# Mutating a minibinder against a leucine-rich repeat protein

The target is a leucine-rich repeat domain-containing protein from Chloroflexota: MNEQRNRRIVTSYPIEILIKPTNQMDSDWVKLGNGPGFFDIPADMVAEISIKNLKDETIKVLIEEIQDVDGLFSFNLSENRNVGNKGMRFIPLLTQISHLNLSACGLNDYGIDPIIKMRNIRYLDLSYCTRLTDLSIKKLGEMRRLEEIYLRGIPKISHAALRKIERRDLIIRR

The starting minibinder has 66 residues: HRRSEREEKIEQAFELIDYIFYLLDRFRRNGGFDDDDDGPFDDDDDNDNIRAEIADLLAAIAELLR

Folding the sequences together gives this model.
Amino acid sequence: MNEQRNRRIVTSYPIEILIKPTNQMDSDWVKLGNGPGFFDIPADMVAEISIKNLKDETIKVLIEEIQDVDGLFSFNLSENRNVGNKGMRFIPLLTQISHLNLSACGLNDYGIDPIIKMRNIRYLDLSYCTRLTDLSIKKLGEMRRLEEIYLRGIPKISHAALRKIERRDLIIRR
Amino acid sequence: HRRSEREEKIEQAFELIDYIFYLLDRFRRNGGFDDDDDGPFDDDDDNDNIRAEIADLLAAIAELLR
Repeated sequence: MNEQRNRRIVTSYPIEILIKPTNQMDSDWVKLGNGPGFFDIPADMVAEISIKNLKDETIKVLIEEIQDVDGLFSFNLSENRNVGNKGMRFIPLLTQISHLNLSACGLNDYGIDPIIKMRNIRYLDLSYCTRLTDLSIKKLGEMRRLEEIYLRGIPKISHAALRKIERRDLIIRR
Repeated sequence: HRRSEREEKIEQAFELIDYIFYLLDRFRRNGGFDDDDDGPFDDDDDNDNIRAEIADLLAAIAELLR
């Protein structure tokens, strides 16, 4: 039985939607459009959704709008300082994403707990999340499928903690 | 290349400063302090968040260098 998965984004939010071919993952993202509205991710492509100026309540609604969208590969929440620990609890509903950018979000060490349960995440950016400590680094070591992590500008993280999670199949970018 | 904890803190401070420069540039491109009150535009919210983020980043730098 062939079933088409849902590839339509329907959103009330002013997201930016970027796409690229699945067979050209090295290529630059190309803009598909901006919400609000509806947009179809072409069959041979993956998408990144990005948006700024959310908070815990609005990210919940956005995630509910997009959680079943096939082709969503990357979720970029950079510079969402008002999305904190509460908002992080909804992100695991996006079981399809592989890349997650949480740079400059408002989470602390407890906000990591929902994120480490996301088994498909291979790229994670936590840069400028200045409330994270070595406790978060210890927890991130549990993400055995993680391939690349960005940890720039986090003053409470020590080199010693980073050395404890080093492995050959993980790129740590400071 | 191993880095001392002290060298790591200095590099983190530079990273925070670079991010502040990026935010200041965006703040200026958004109109900076020359907001006219002509409606609920996303640029106004963006600049409010930018100012708050810069304040938090400056506090983080100060804490890092204590």

The site consists mostly of target loops. One end is polar and charged, with K52, N53, E79 and R81. Past A104 and Y128 lies the other end, around R152, G153 and P155. The binder lays two helices across this surface.

All structures and binding effects here are computed, not measured. Each mutant is built on, and compared with, the template: the best design so far.

## 1. D45E

Binder D45, on helix 2, only grazes target N53. Binding is evaluated for D45E, which is predicted to help. The glutamate rests against N53, probably because its extra methylene adds reach. This mutant becomes the template.

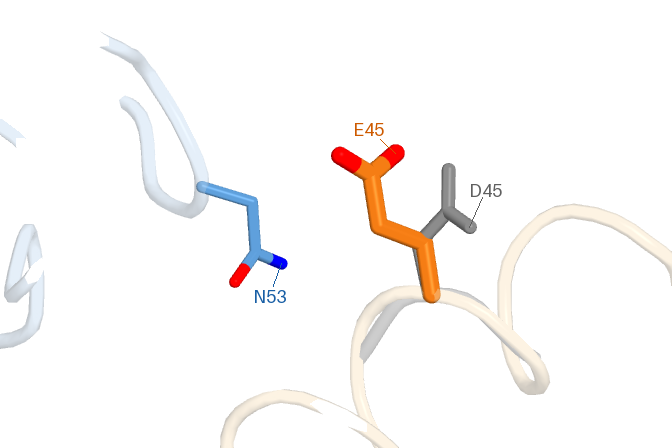
D45E beside target N53, with the old side chain gray, the new one orange and target residues blue. Here and below, any dashes link polar atoms that lie close in one sampled model; the discussion ignores those that don't recur across predictions.

## 2. R26Q + E45Q + E53M

On helix 1, R26 lies against target K52 and forms a salt bridge with target E79. On helix 2, E45 touches target N53 and E53 pairs with target R81. Relative to the template, these mutations make the predicted interaction weaker.

Both salt bridges disappear, although M53 still touches target R81 and Q45 moves to target N82. The lost charge pairs may be responsible, but no mutation can be singled out. The template stays.

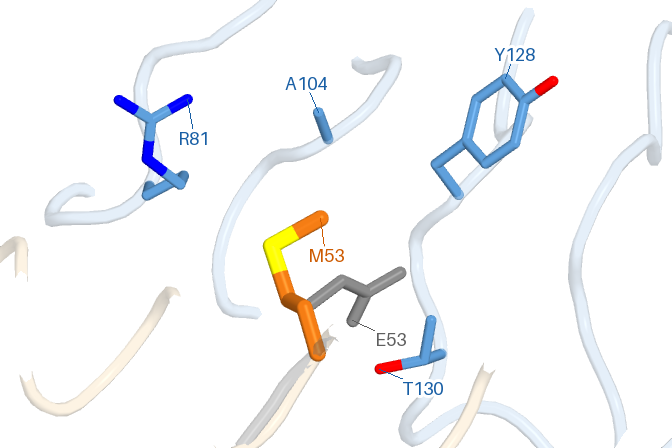
E53M near target R81, A104, Y128 and T130, with the old binder overlaid on the new pose.

## 3. A52S

A52, on helix 2, brushes target R81. When you put A52S into the binder, predicted affinity falls sharply, so alanine stays. No reliable bound structure emerges to explain why, though a hydroxyl may be costly to bury here.

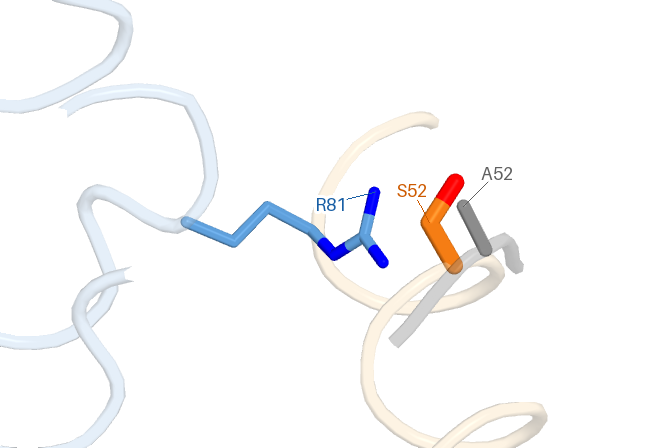
A52S beside target R81.

## 4. N49D

N49, on helix 2, hydrogen-bonds to target N53 and N82 and leans on R81. Once N49D is introduced, the modelled interaction weakens greatly. Aspartate keeps the R81 contact but loses both hydrogen bonds, plausibly because a carboxylate cannot act as a donor the way an amide can. The mutation is dropped.

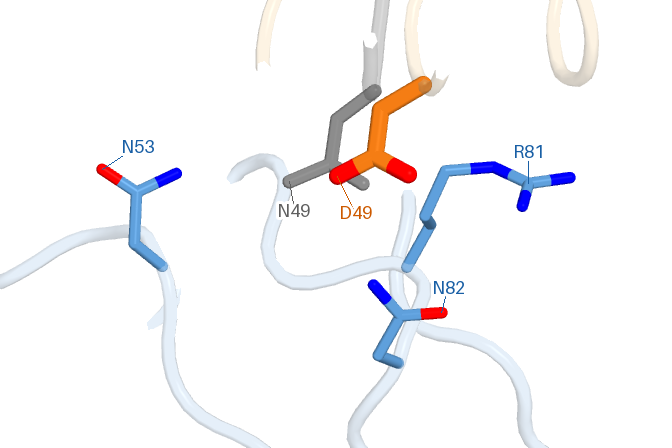
N49D among target N53, R81 and N82.

## 5. E53D

Binder E53 lies along target R81 in a salt bridge. E53D is predicted to hurt binding badly and is discarded. The complex is too uncertain to interpret, but charge alone seems insufficient: the shorter side chain may lack the reach to pack.

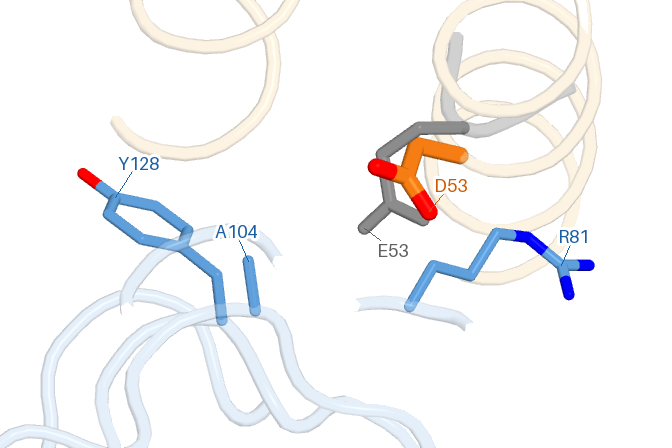
E53D near target R81, A104 and Y128.

## 6. R26Y

Binder R26 pairs with target E79 despite sitting near the similarly charged K52. Relative to the template, R26Y makes the computed interaction much weaker, with no dependable placement of the binder. A rigid, neutral ring presumably cannot replace a flexible cation. Arginine stays.

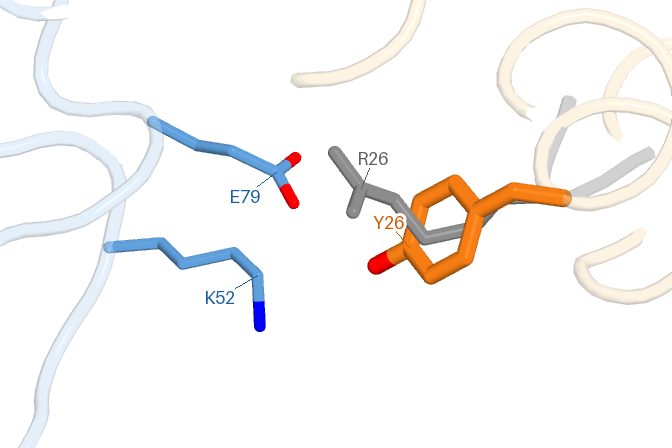
R26Y overlaid on the earlier pose, near target K52 and E79.

## 7. L16T + Y22K + L23H

Along helix 1, L16 covers target G153 and P155, Y22 hydrogen-bonds to target E79, and L23 just reaches that glutamate. When you put all three mutations in, expected affinity drops steeply, and none is kept. No trustworthy structure results. Trading two leucines for polar residues could strip away hydrophobic packing, but the effects cannot be separated.

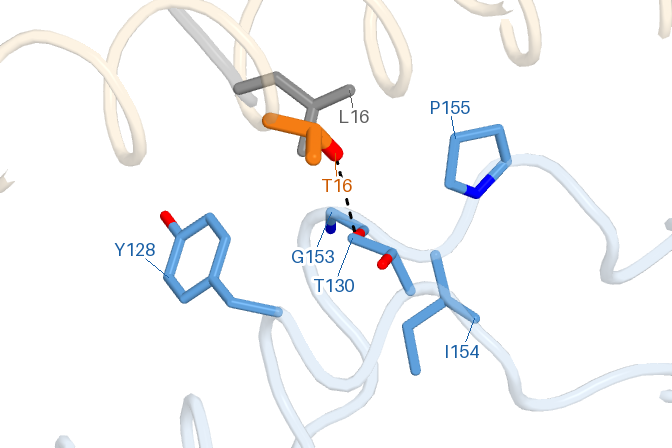
L16T near target Y128, T130, G153, I154 and P155.

## 8. R26L

Binder R26 contacts target K52 and bridges to E79. Once R26L is introduced, the predicted interaction weakens, so the template stands.

Leucine only skims target E79 and R81, and the binder shifts. Its E45 gains a salt bridge to target K55, while its D56 loses one to target R81. Every replacement tried for R26 removes its positive charge, suggesting that the E79 pairing helps position the binder.

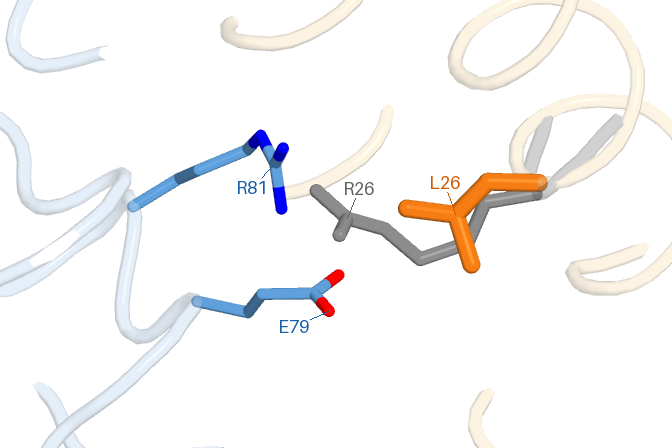
R26L near target E79 and R81, with the old binder overlaid on the new pose.

## 9. E53I

Binder E53 meets target R81 through both packing and charge. Binding is evaluated for E53I, which is predicted to help, and this mutant becomes the template.

Isoleucine gives up the salt bridge but nestles against target E79, R81 and A104. Binder Y19 also takes over from Y22 in hydrogen-bonding to target E79. Charged side chains have nonpolar stems, and covering them may be worth more than an exposed ion pair. That fits the poor result with short, polar aspartate. Methionine, also hydrophobic, appeared only alongside other mutations, including the loss of R26.

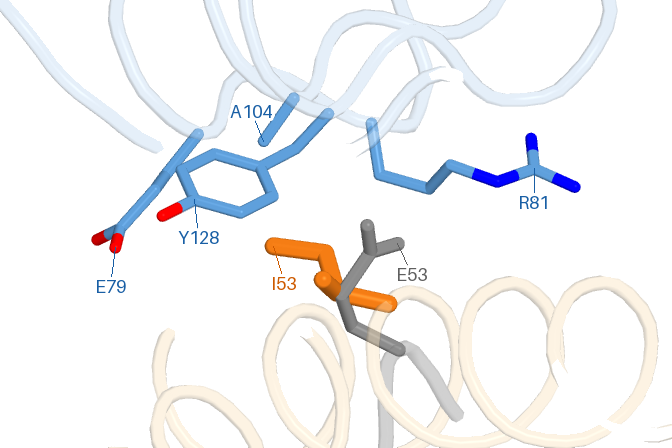
E53I among target E79, R81, A104 and Y128.

## 10. Q12T + L16M + L57Q

On helix 1, Q12 lightly touches target I154, P155 and R174, while L16 sits against target Y128 and G153. L57, on helix 2, also contacts Y128. Relative to the template, the trio makes the modelled interaction stronger, and all three carry forward.

T12 fits against target G153, I154 and P155 and hydrogen-bonds to R174. M16 covers target G153 and P155. Binder Q57 and E15 hydrogen-bond to the target backbone at Y128 and G153, respectively. Loops often leave backbone groups available, so satisfying them may contribute, but the credit belongs to the set.

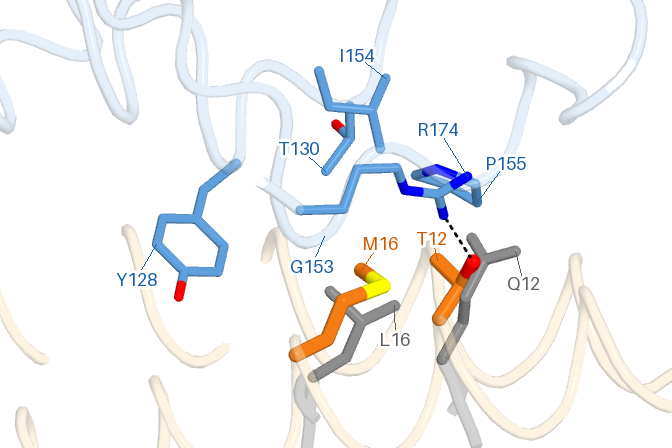
Q12T + L16M near target Y128, T130, G153, I154, P155 and R174.

## 11. D46N

D46, on helix 2, sits at the fringe of target K52 and N53. When you put D46N into the binder, predicted affinity holds. Asparagine is just as peripheral, which may explain why the charge matters little. The template is unchanged.

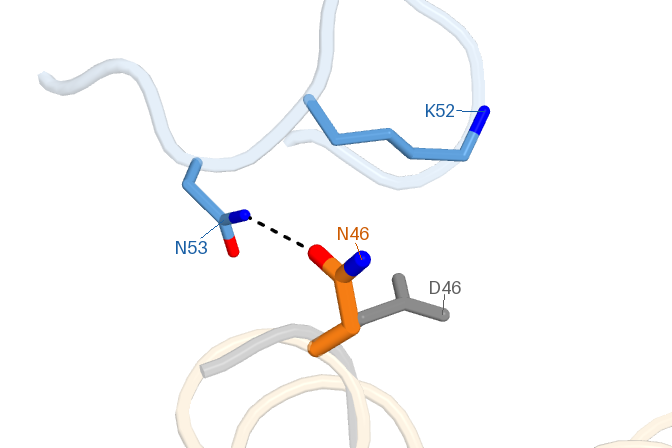
D46N near target K52 and N53.

## 12. E15Q

Binder E15 hydrogen-bonds to the target's G153 backbone and forms a salt bridge with R174. Once E15Q is introduced, the computed interaction stays about the same. Glutamine keeps the G153 bond, hydrogen-bonds to R174 and touches target R152, perhaps offsetting the lost bridge. The template keeps E15.

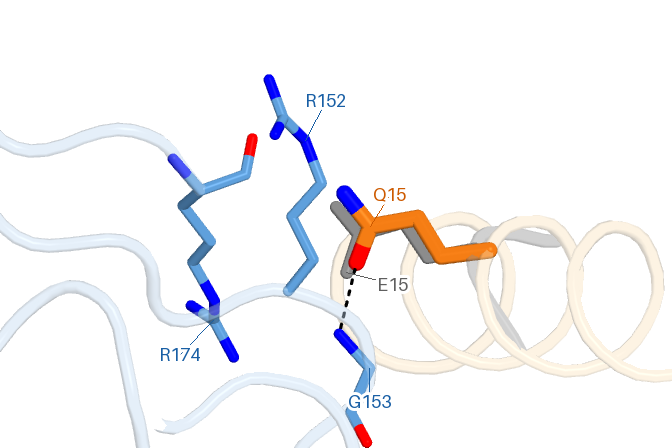
E15Q among target R152, G153 and R174.

## 13. R3Y

R3, in the binder's N-terminal loop, scarcely reaches target H159. R3Y is predicted to neither help nor hurt binding and is not adopted. The ring does settle against H159, but a contact from a potentially mobile tail may add little.

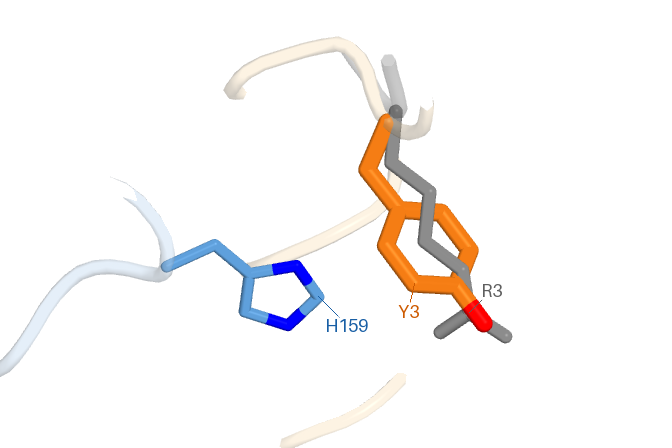
R3Y beside target H159.

## 14. R3Q + D18N + A60G

Binder R3 grazes target H159, D18 on helix 1 grazes target R152, and A60 on helix 2 rests on target T130. Relative to the template, the combination makes the predicted interaction neither stronger nor weaker.

Q3 and N18 make no lasting contact, and G60 only brushes target P155. Binder D56 gains a salt bridge to target R131, so small gains and losses may cancel. The template stays.

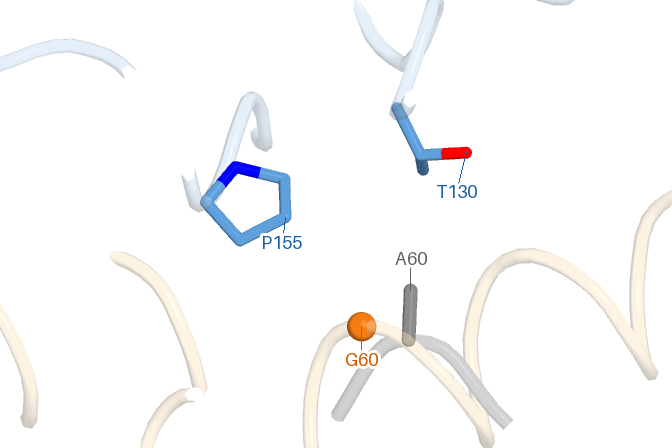
A60G near target T130 and P155.

## 15. D42A

D42, on helix 2, has no consistent contact with the target. When you put D42A in, expected affinity holds, likely because alanine also stays clear of the interface. It is not carried forward.

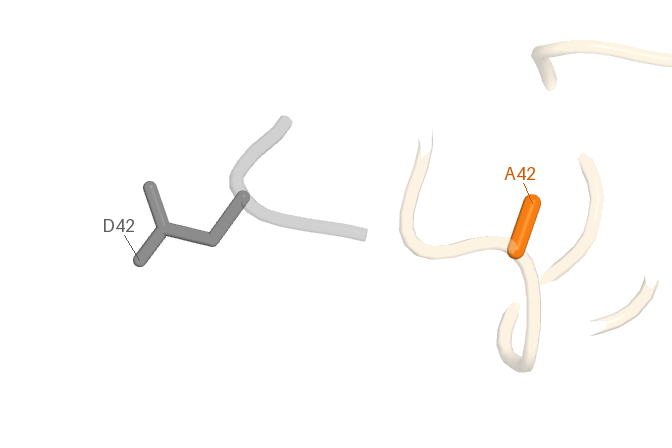
D42A, with the old binder overlaid on the new pose and no target residue close enough to draw.

## 16. T12V

Binder T12 touches target G153, I154 and P155 and hydrogen-bonds to R174. Once T12V is introduced, the modelled interaction persists essentially unaltered. Similarly shaped valine keeps the packing without the hydrogen bond, suggesting that shape matters more here than the hydroxyl. Threonine stays.

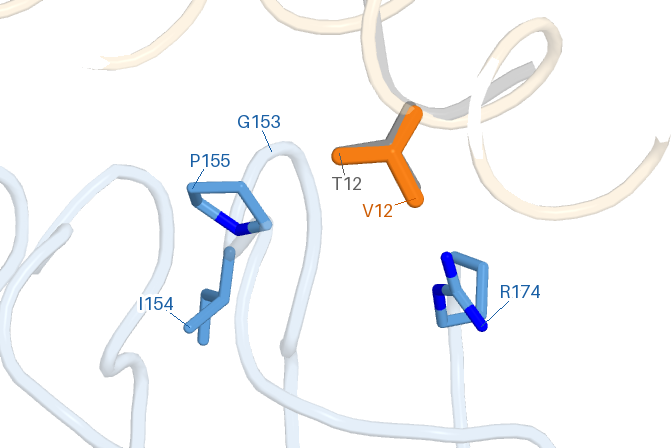
T12V among target G153, I154, P155 and R174.

## 17. N49Q

In this template, binder N49 hydrogen-bonds to the backbone of target E79. N49Q neither helps nor hurts predicted binding and is not kept. Glutamine leans on target R81 instead, while binder D46 gains a hydrogen bond to target N53, possibly compensating. Unlike aspartate, glutamine preserves a neutral amide, although the two were tried on different templates.

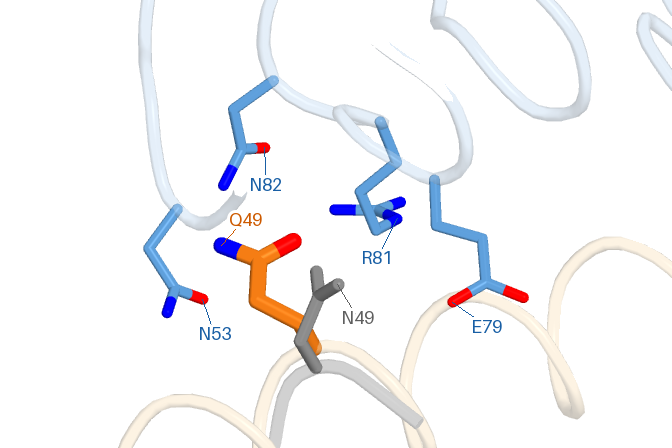
N49Q among target N53, E79, R81 and N82.

## The final design

The best design carries Q12T + L16M + D45E + E53I + L57Q: HRRSEREEKIETAFEMIDYIFYLLDRFRRNGGFDDDDDGPFDDDEDNDNIRAIIADQLAAIAELLR

It is predicted to bind far better than the starting design, and its interface is modelled with confidence.

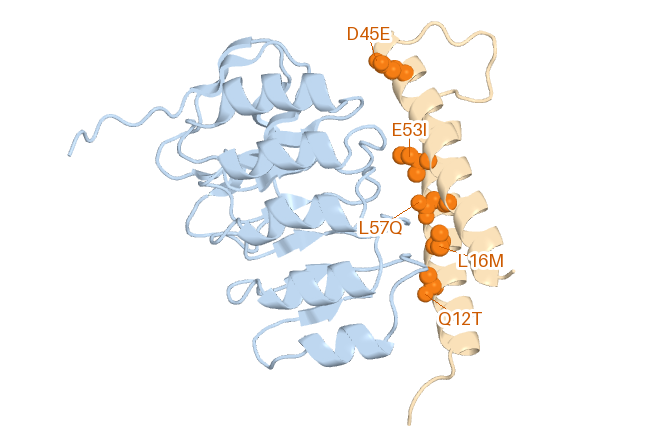
The final complex, with the target pale blue, the binder pale orange and mutated side chains as orange spheres.

## What this target wants

At the center, the predictions favor hydrophobic isoleucine at binder position 53, against target E79 and R81. Around it, binder Y19 spans target E79, A104 and Y128, while binder R26 and D56 pair with E79 and R81, respectively. Nearby, they favor alanine at binder position 52, a neutral amide at 49 and glutamate's reach at 45.

Toward target Y128 and P155, they favor a combination: a small branched residue at binder position 12, methionine at 16, and glutamine at 57 to bond with the target backbone. Binder position 15 accepts an acid or an amide, and 3, 42 and 46 tolerate the changes tried.

In the binder, the predictions argue against removing R26's charge, putting serine at 52 or aspartate at 49 or 53, and combining polar replacements at 16, 22 and 23.